Biochemist: Which surface of the target, an AsnC family transcriptional regulator from Pseudomonadota, does this nanobody cover?

The target sequence is MLDPAKVGAGLTVFARVWFKTQDAEVTLRFAEAVRRFPEVMECYLTTGECDAVLRIVTADLHSYWRFQADHLTRIPSVLSVKTDVPMETLKRSYELPVR

The starting binder is QVQLQESGGGLVQAGGSLRLSCTVSGRASSNGIMGWFRQAAGKGREFVAAMILLTGKTYHTDSVKGRFTISKDSAKNTMYLQMNSLKPEDTAVYYCAHLDLGRPYTPDDPLYNWGQGTQVTVSS

Predicted structure:
């Protein structure tokens, strides 16, 4: 199985993002900004404790923190970001459960 | 707040070895990143190595891979940088750094907590 570190990425993290306000214009501006960042592999608006969850891939830890500090937190709609670093991958599947 | 104290720097001949220590005190989250940066005279701080504290996974910049090893002793709240096969270009002030993963960050938050630095000088 491919390990994100072995495919030249080095580090995969999940960022939880809170917006300053909860309106459609904020969501649109955030989406537009995120689409410009090749580091962001996935971005989901969520109903949970935060407003969005991003899967982000960078070369290493320092590269991620520069990205978070210089780019992600600088998106005007963003209030704050919390980073979850995976400890271990317990399961990963790309097959849809049919039946 | 986290307090970081480096030690172990000094003068060493090229090809020699040093072990830097960083003792962590204060209220340190086990959910964090500890690392080493260095700053040569007239240059910016450069990433050297880091460890994710919960997993022990380590990262090294390319120029030190195979020569430097980051490790920790959790019982002593101490992180180490073992530096082997030292070269004159490794001469710099080495800084220990801590980043807390347990809290959100805003644009106004400082990214790292830094130690005071320890000088490493590698002579030809």
């Amino acid at each position: 199985m491919l390990d994100p570190a072995k495919v030249g990425a080095g580090l995969t993290v999940f960022a939880r993002v809170w917006f300053k306000t909860q309106d459609a214009e904020v969501t649109l501006r955030f989406a537009e900004a995120v689409r410009r960042f090749p580091e962001v592999m996935e971005c989901y608006l969520t109903t949970g404790e935060c407003d969005a969850v991003l899967r982000i891939v960078t070369a290493d830890l320092h590269s991620y923190w520069r990205f978070q500090a210089d780019h992600l937190t600088r998106i005007p709609s963003v209030l704050s970001v919390k980073t979850d670093v995976p400890m271990e991958t317990l399961k990963r599947s790309y097959e849809l459960p049919v039946r | 707040q986290v307090q970081l104290q480096e030690s172990g720097g000094g003068l060493v001949q090229a090809g020699g070895s040093l072990r830097l220590s960083c003792t962590v005190s204060g209220r340190a989250s086990s959910n964090g990143i500890m690392g080493w940066f260095r700053q040569a005279a007239g240059k910016g701080r450069e990433f050297v190595a880091a460890m994710i504290l919960l997993t022990g996974k380590t990262y090294h910049t390319d120029s030190v891979k195979g020569r430097f090893t980051i490790s920790k002793d959790s019982a002593k709240n101490t992180m180490y940088l073992q530096m082997n096969s030292l070269k004159p270009e490794d001469t710099a002030v080495y800084y220990c750094a801590h980043l807390d993963l347990g809290r959100p960050y805003t644009p106004d938050d400082p990214l790292y907590n830094w130690g005071q630095g320890t000088q490493v000088t590698v002579s030809s």

Structural biologist: It covers a helical patch around the target's Leu61, His62 and Trp65, and a neighboring strand and loop from Val81 to Met87. Numbering is sequential along each chain, without an antibody scheme. All structures and effects on binding are computational predictions, presumably reasonable guesses rather than measured results.

Biochemist: What does the first trial do, changing the binder's tyrosine 59 to isoleucine in CDR2 and tyrosine 105 to phenylalanine in CDR3?

Structural biologist: It is expected to reduce affinity. Tyr59 lies against the target's Asp60 and Leu61, while Tyr105 touches its Trp65 and pairs backbones with its Val81. The variant cannot be placed reliably, and neither change can be singled out.

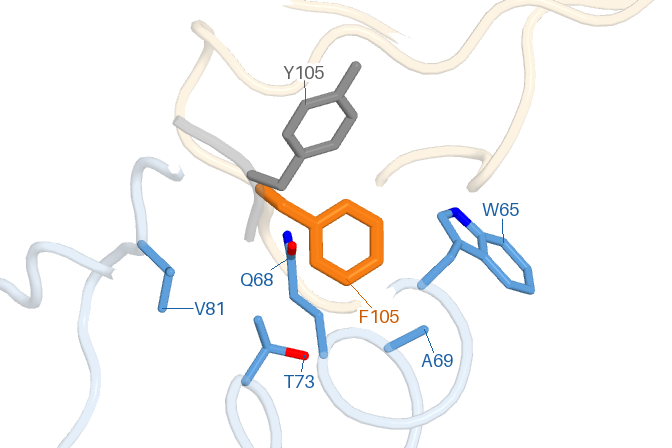
Tyrosine 105 (gray) to phenylalanine (orange), with target residues including Trp65 and Val81 in blue. Dashes in these pictures mark polar contacts in a single prediction; some don't hold up in repeat predictions, and the text doesn't count them.

Biochemist: And alanine 50 to phenylalanine in CDR2, with proline 104 to asparagine in CDR3?

Structural biologist: That is computed to be about neutral, so the start remains the running best. Ala50 only grazes the target's Leu61, whereas Phe50 reaches both Leu61 and His62. Asn104 keeps proline's contact with target Lys82 and adds a hydrogen bond to Ser80. Losses may offset this: the binder's Tyr59 and Leu101 leave target Leu61 and Thr83, respectively.

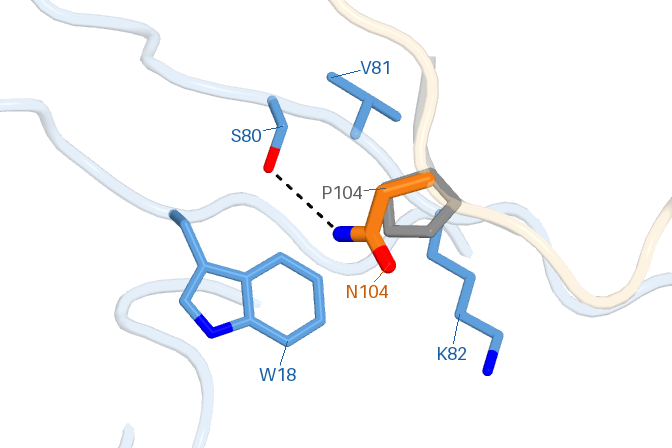
Proline 104 to asparagine, beside target Trp18, Ser80 and Lys82.

Biochemist: What about leucine 54 to tyrosine in CDR2 and leucine 101 to methionine in CDR3?

Structural biologist: Together they are predicted to diminish binding. Leu54 skims the target's Met87, and Leu101 nestles against its Trp65, Thr83 and Val85. Branched leucine may fit there better than flexible methionine, but the new contacts are uncertain and the tyrosine could be responsible.

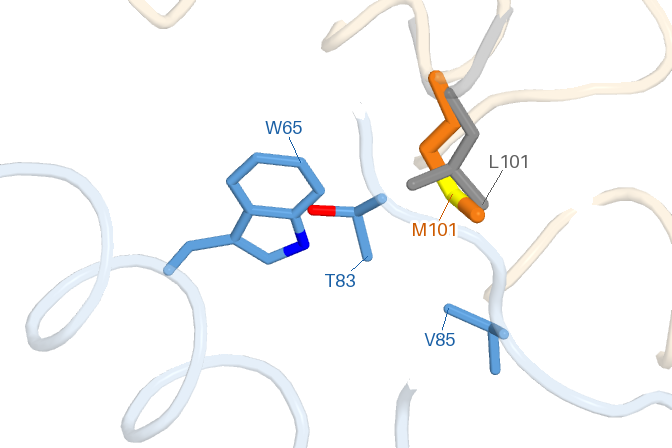
Leucine 101 to methionine, among target Trp65, Thr83 and Val85.

Biochemist: How does alanine 28 to isoleucine in CDR1 fare?

Structural biologist: It is computed to be unfavorable. Ala28 has no consistent partner on the target and the variant has no dependable placement, so contacts don't explain this.

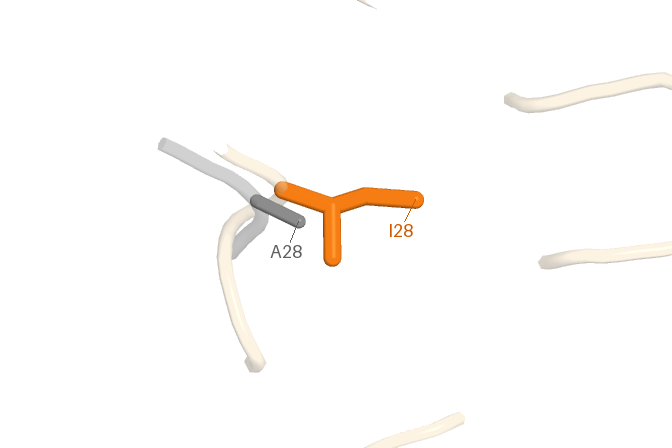
Alanine 28 to isoleucine, with no target residue close enough to show.

Biochemist: And tyrosine 59 to leucine with leucine 101 to serine?

Structural biologist: This pair is expected to reduce affinity. The new arrangement is unclear, but losing the ring beside target Leu61, or the hydrocarbon beside target Trp65 and Val85, plausibly leaves less nonpolar surface buried.

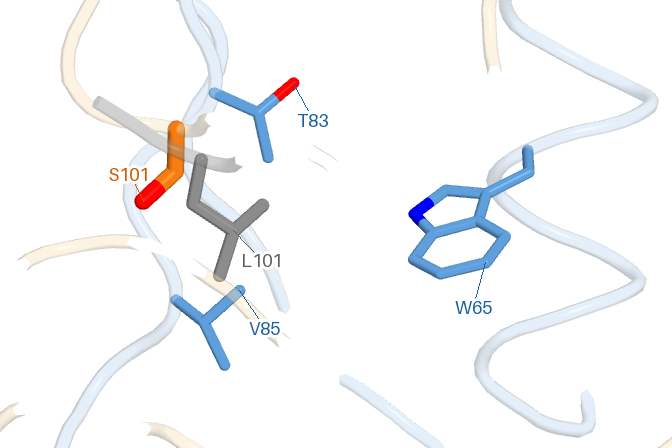
Leucine 101 to serine, near target Trp65, Thr83 and Val85.

Biochemist: What happens with proline 104 to glutamate?

Structural biologist: Binding is predicted to diminish. Proline rests on the target's Lys82, so a salt bridge seems possible, yet no convincing complex emerges. Lost rigidity alone is a doubtful explanation, since asparagine is tolerated alongside Phe50.

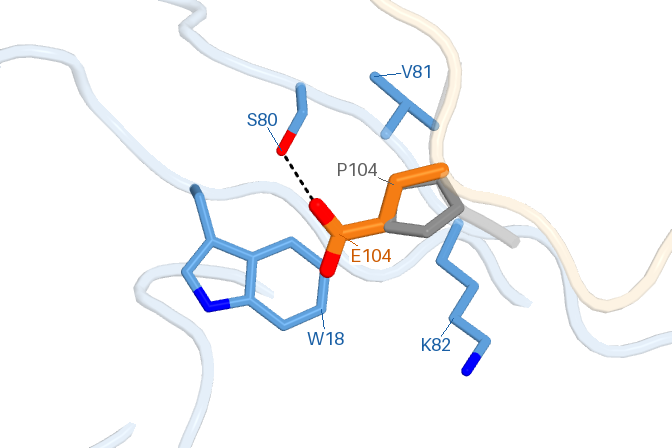
Proline 104 to glutamate, beside target Trp18 and Lys82.

Biochemist: How about proline 107 to histidine and tyrosine 112 to methionine, both in CDR3?

Structural biologist: They are expected to enhance affinity, and both enter the running best. His107 keeps proline's contact with target Thr73 and adds Arg74. Position 112 trades a hydrogen bond to target His62 for contact with Trp65, whose ring suits methionine's polarizable sulfur. Either change could supply the gain.

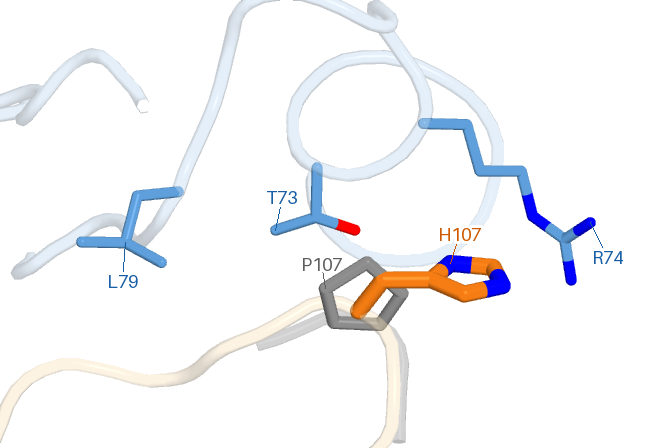
Proline 107 to histidine, with target Thr73, Arg74 and Leu79.

Biochemist: On that design, what does tyrosine 105 to arginine do?

Structural biologist: It is computed to be strongly unfavorable, leaving the binder's placement uncertain. Tyrosine's hydrogen bond to target Val81 uses only backbone, which arginine also has, so I suspect the charged side chain suits this site poorly.

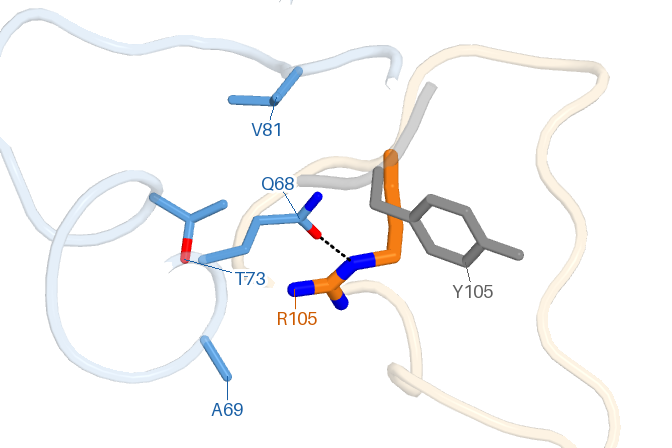
Tyrosine 105 to arginine, near target Gln68, Thr73 and Val81.

Biochemist: And histidine 107 to aspartate?

Structural biologist: That is predicted to diminish binding sharply. Histidine leans on the target's Thr73 and Arg74, while aspartate yields no trustworthy arrangement. Stripping water from a short carboxylate may cost more than the nearby arginine repays.

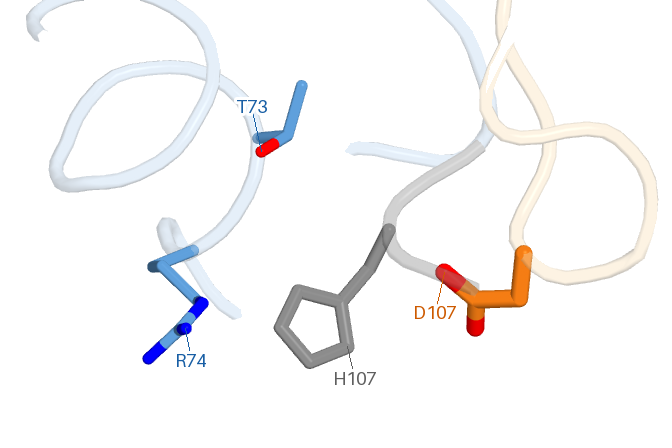
Histidine 107 to aspartate, beside target Thr73 and Arg74.

Biochemist: What of leucine 54 to tyrosine with tyrosine 105 to aspartate?

Structural biologist: They are expected to reduce affinity greatly. In the running best, Leu54 contacts target Met87 and Tyr105 bonds to target Val81, but the variant's contacts are unresolved. Charge at 105 may again be costly, although Tyr54 also appears in an earlier setback.

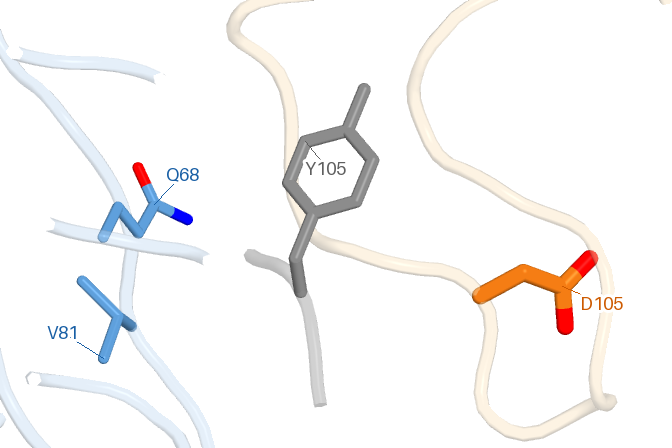
Tyrosine 105 to aspartate, overlaid on the earlier design's pose, with target Gln68 and Val81.

Biochemist: How does threonine 55 to glycine in CDR2 turn out?

Structural biologist: It is predicted to boost binding and is carried forward. Threonine sits against the target's Met87, which glycine hardly reaches, so the contacts don't account for the gain.

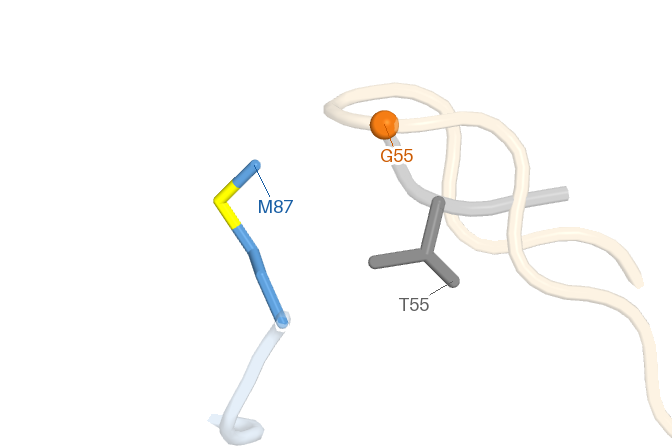
Threonine 55 to glycine, next to target Met87.

Biochemist: Then glycine 55 to valine, with leucine 99 to glutamine in CDR3?

Structural biologist: This trial is computed to be favorable and becomes the running best. Val55 restores contact with target Met87. Where Leu99 simply touches target Trp65, the Gln99 amide hydrogen-bonds to both Trp65 and Gln68. The binder's Ala50 and Ile52 also settle against target Leu61, though some contacts lapse, including binder Phe37 with target His62. The two changes' contributions can't be separated.

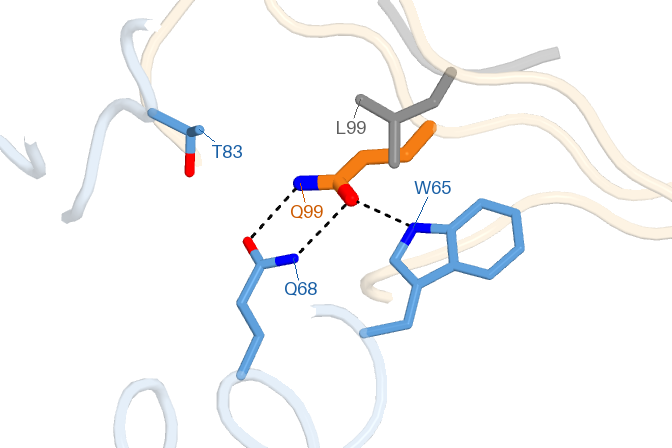
Leucine 99 to glutamine, among target Trp65, Gln68 and Thr83.

Biochemist: What follows from glycine 35 to aspartate in CDR1?

Structural biologist: It is expected to reduce affinity substantially. Glycine just brushes the target's Trp65, and aspartate finds no stable partner. The binder's Phe37 and Ala50 both lose that tryptophan, although Leu101 gains it, suggesting that added bulk and charge disturb the surrounding fit.

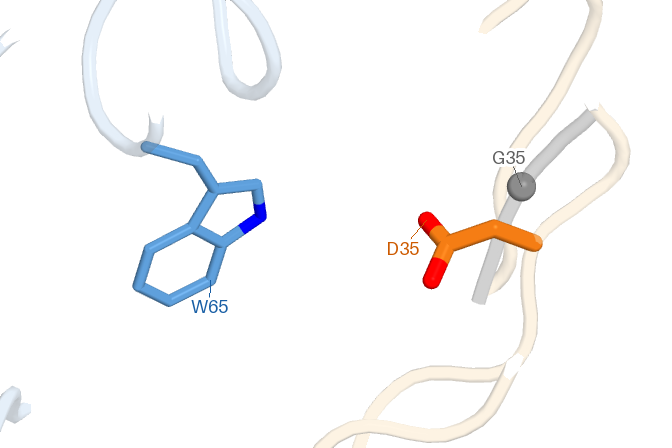
Glycine 35 to aspartate, near target Trp65.

Biochemist: And glutamine 99 to leucine, with arginine 103 to serine in CDR3?

Structural biologist: Binding is predicted to diminish steeply, with no reliable complex. Leucine cannot make glutamine's hydrogen bonds to target Trp65 and Gln68, while Arg103 only grazes target Lys82. That points toward the loss of Gln99 without isolating it.

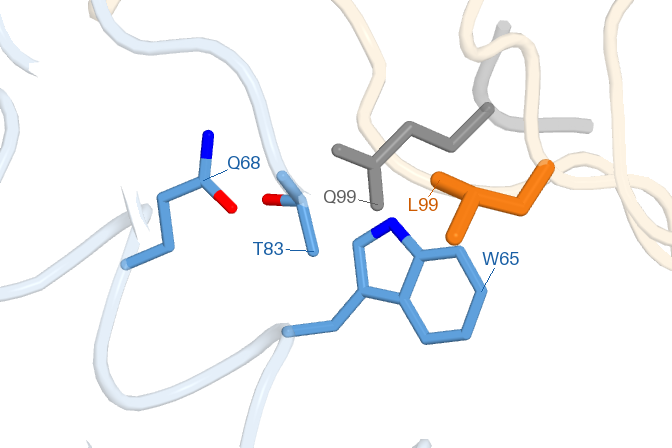
Glutamine 99 to leucine, with target Trp65, Gln68 and Thr83.

Biochemist: What about alanine 50 to isoleucine and tyrosine 105 to alanine?

Structural biologist: The combination is computed to be unfavorable. Ala105 retains the backbone bond to target Val81, while Ile50 keeps target Leu61 but loses Trp65. The binder shifts, making new contacts but pulling its Ile33, Phe47 and Ile52 off target Trp65, His62 and Leu61, respectively. Crowding at 50 or lost bulk at 105 could be responsible.

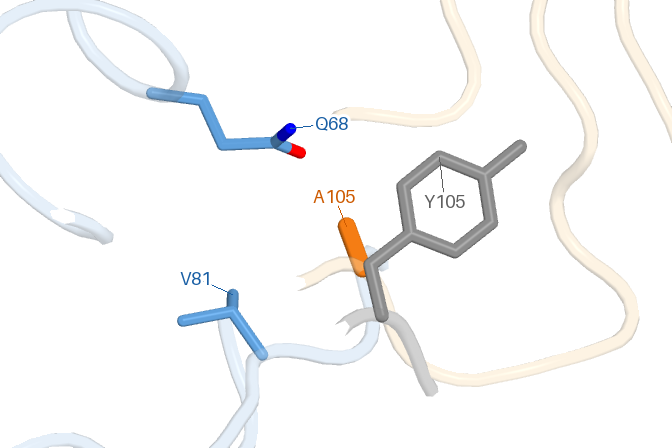
Tyrosine 105 to alanine, beside target Gln68 and Val81.

Biochemist: And tyrosine 105 to tryptophan?

Structural biologist: It is expected to enhance affinity and joins the running best. Trp105 preserves the backbone pairing with target Val81, presses against Thr73 and Val81, and adds a backbone hydrogen bond to Ser80. Nearby, the binder's His107 gains a hydrogen bond to target Val78's backbone and contact with Leu79. The larger, uncharged ring probably seats the loop more snugly.

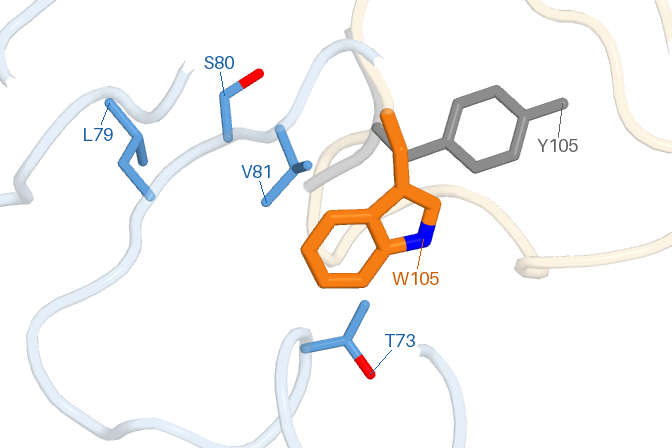
Tyrosine 105 to tryptophan, among target Thr73, Leu79, Ser80 and Val81.

Biochemist: Which design is best overall?

Structural biologist: The one carrying Val55, Gln99, Trp105, His107 and Met112. Together these are predicted to boost binding greatly over the start, with a confidently modelled interface.

Its sequence is QVQLQESGGGLVQAGGSLRLSCTVSGRASSNGIMGWFRQAAGKGREFVAAMILLVGKTYHTDSVKGRFTISKDSAKNTMYLQMNSLKPEDTAVYYCAHQDLGRPWTHDDPLMNWGQGTQVTVSS

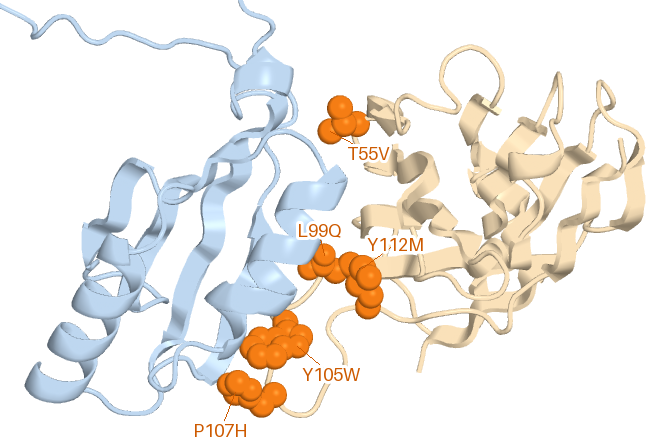
The final complex, with the target pale blue, the binder pale orange and side chains differing from the start as orange spheres.

Biochemist: So what does this target want from a binder?

Structural biologist: The predictions favor nonpolar and aromatic cover for the target's Leu61, His62 and Trp65, supplied by the binder's Ile33, Phe37, Phe47, Ala50, Ile52, Tyr59 and Met112, with a neutral amide at 99 bonding to target Trp65 and Gln68. Along the target's strand, they favor backbone pairing and a large aromatic at binder position 105, flanked by Leu101, Pro104 and His107. Near target Met87, glycine or valine serves at 55. They disfavor aspartate at binder positions 35 and 107, glutamate at 104, charge at 105 and isoleucine at 28. An opposite charge nearby on the target is not enough to make a charged side chain favorable.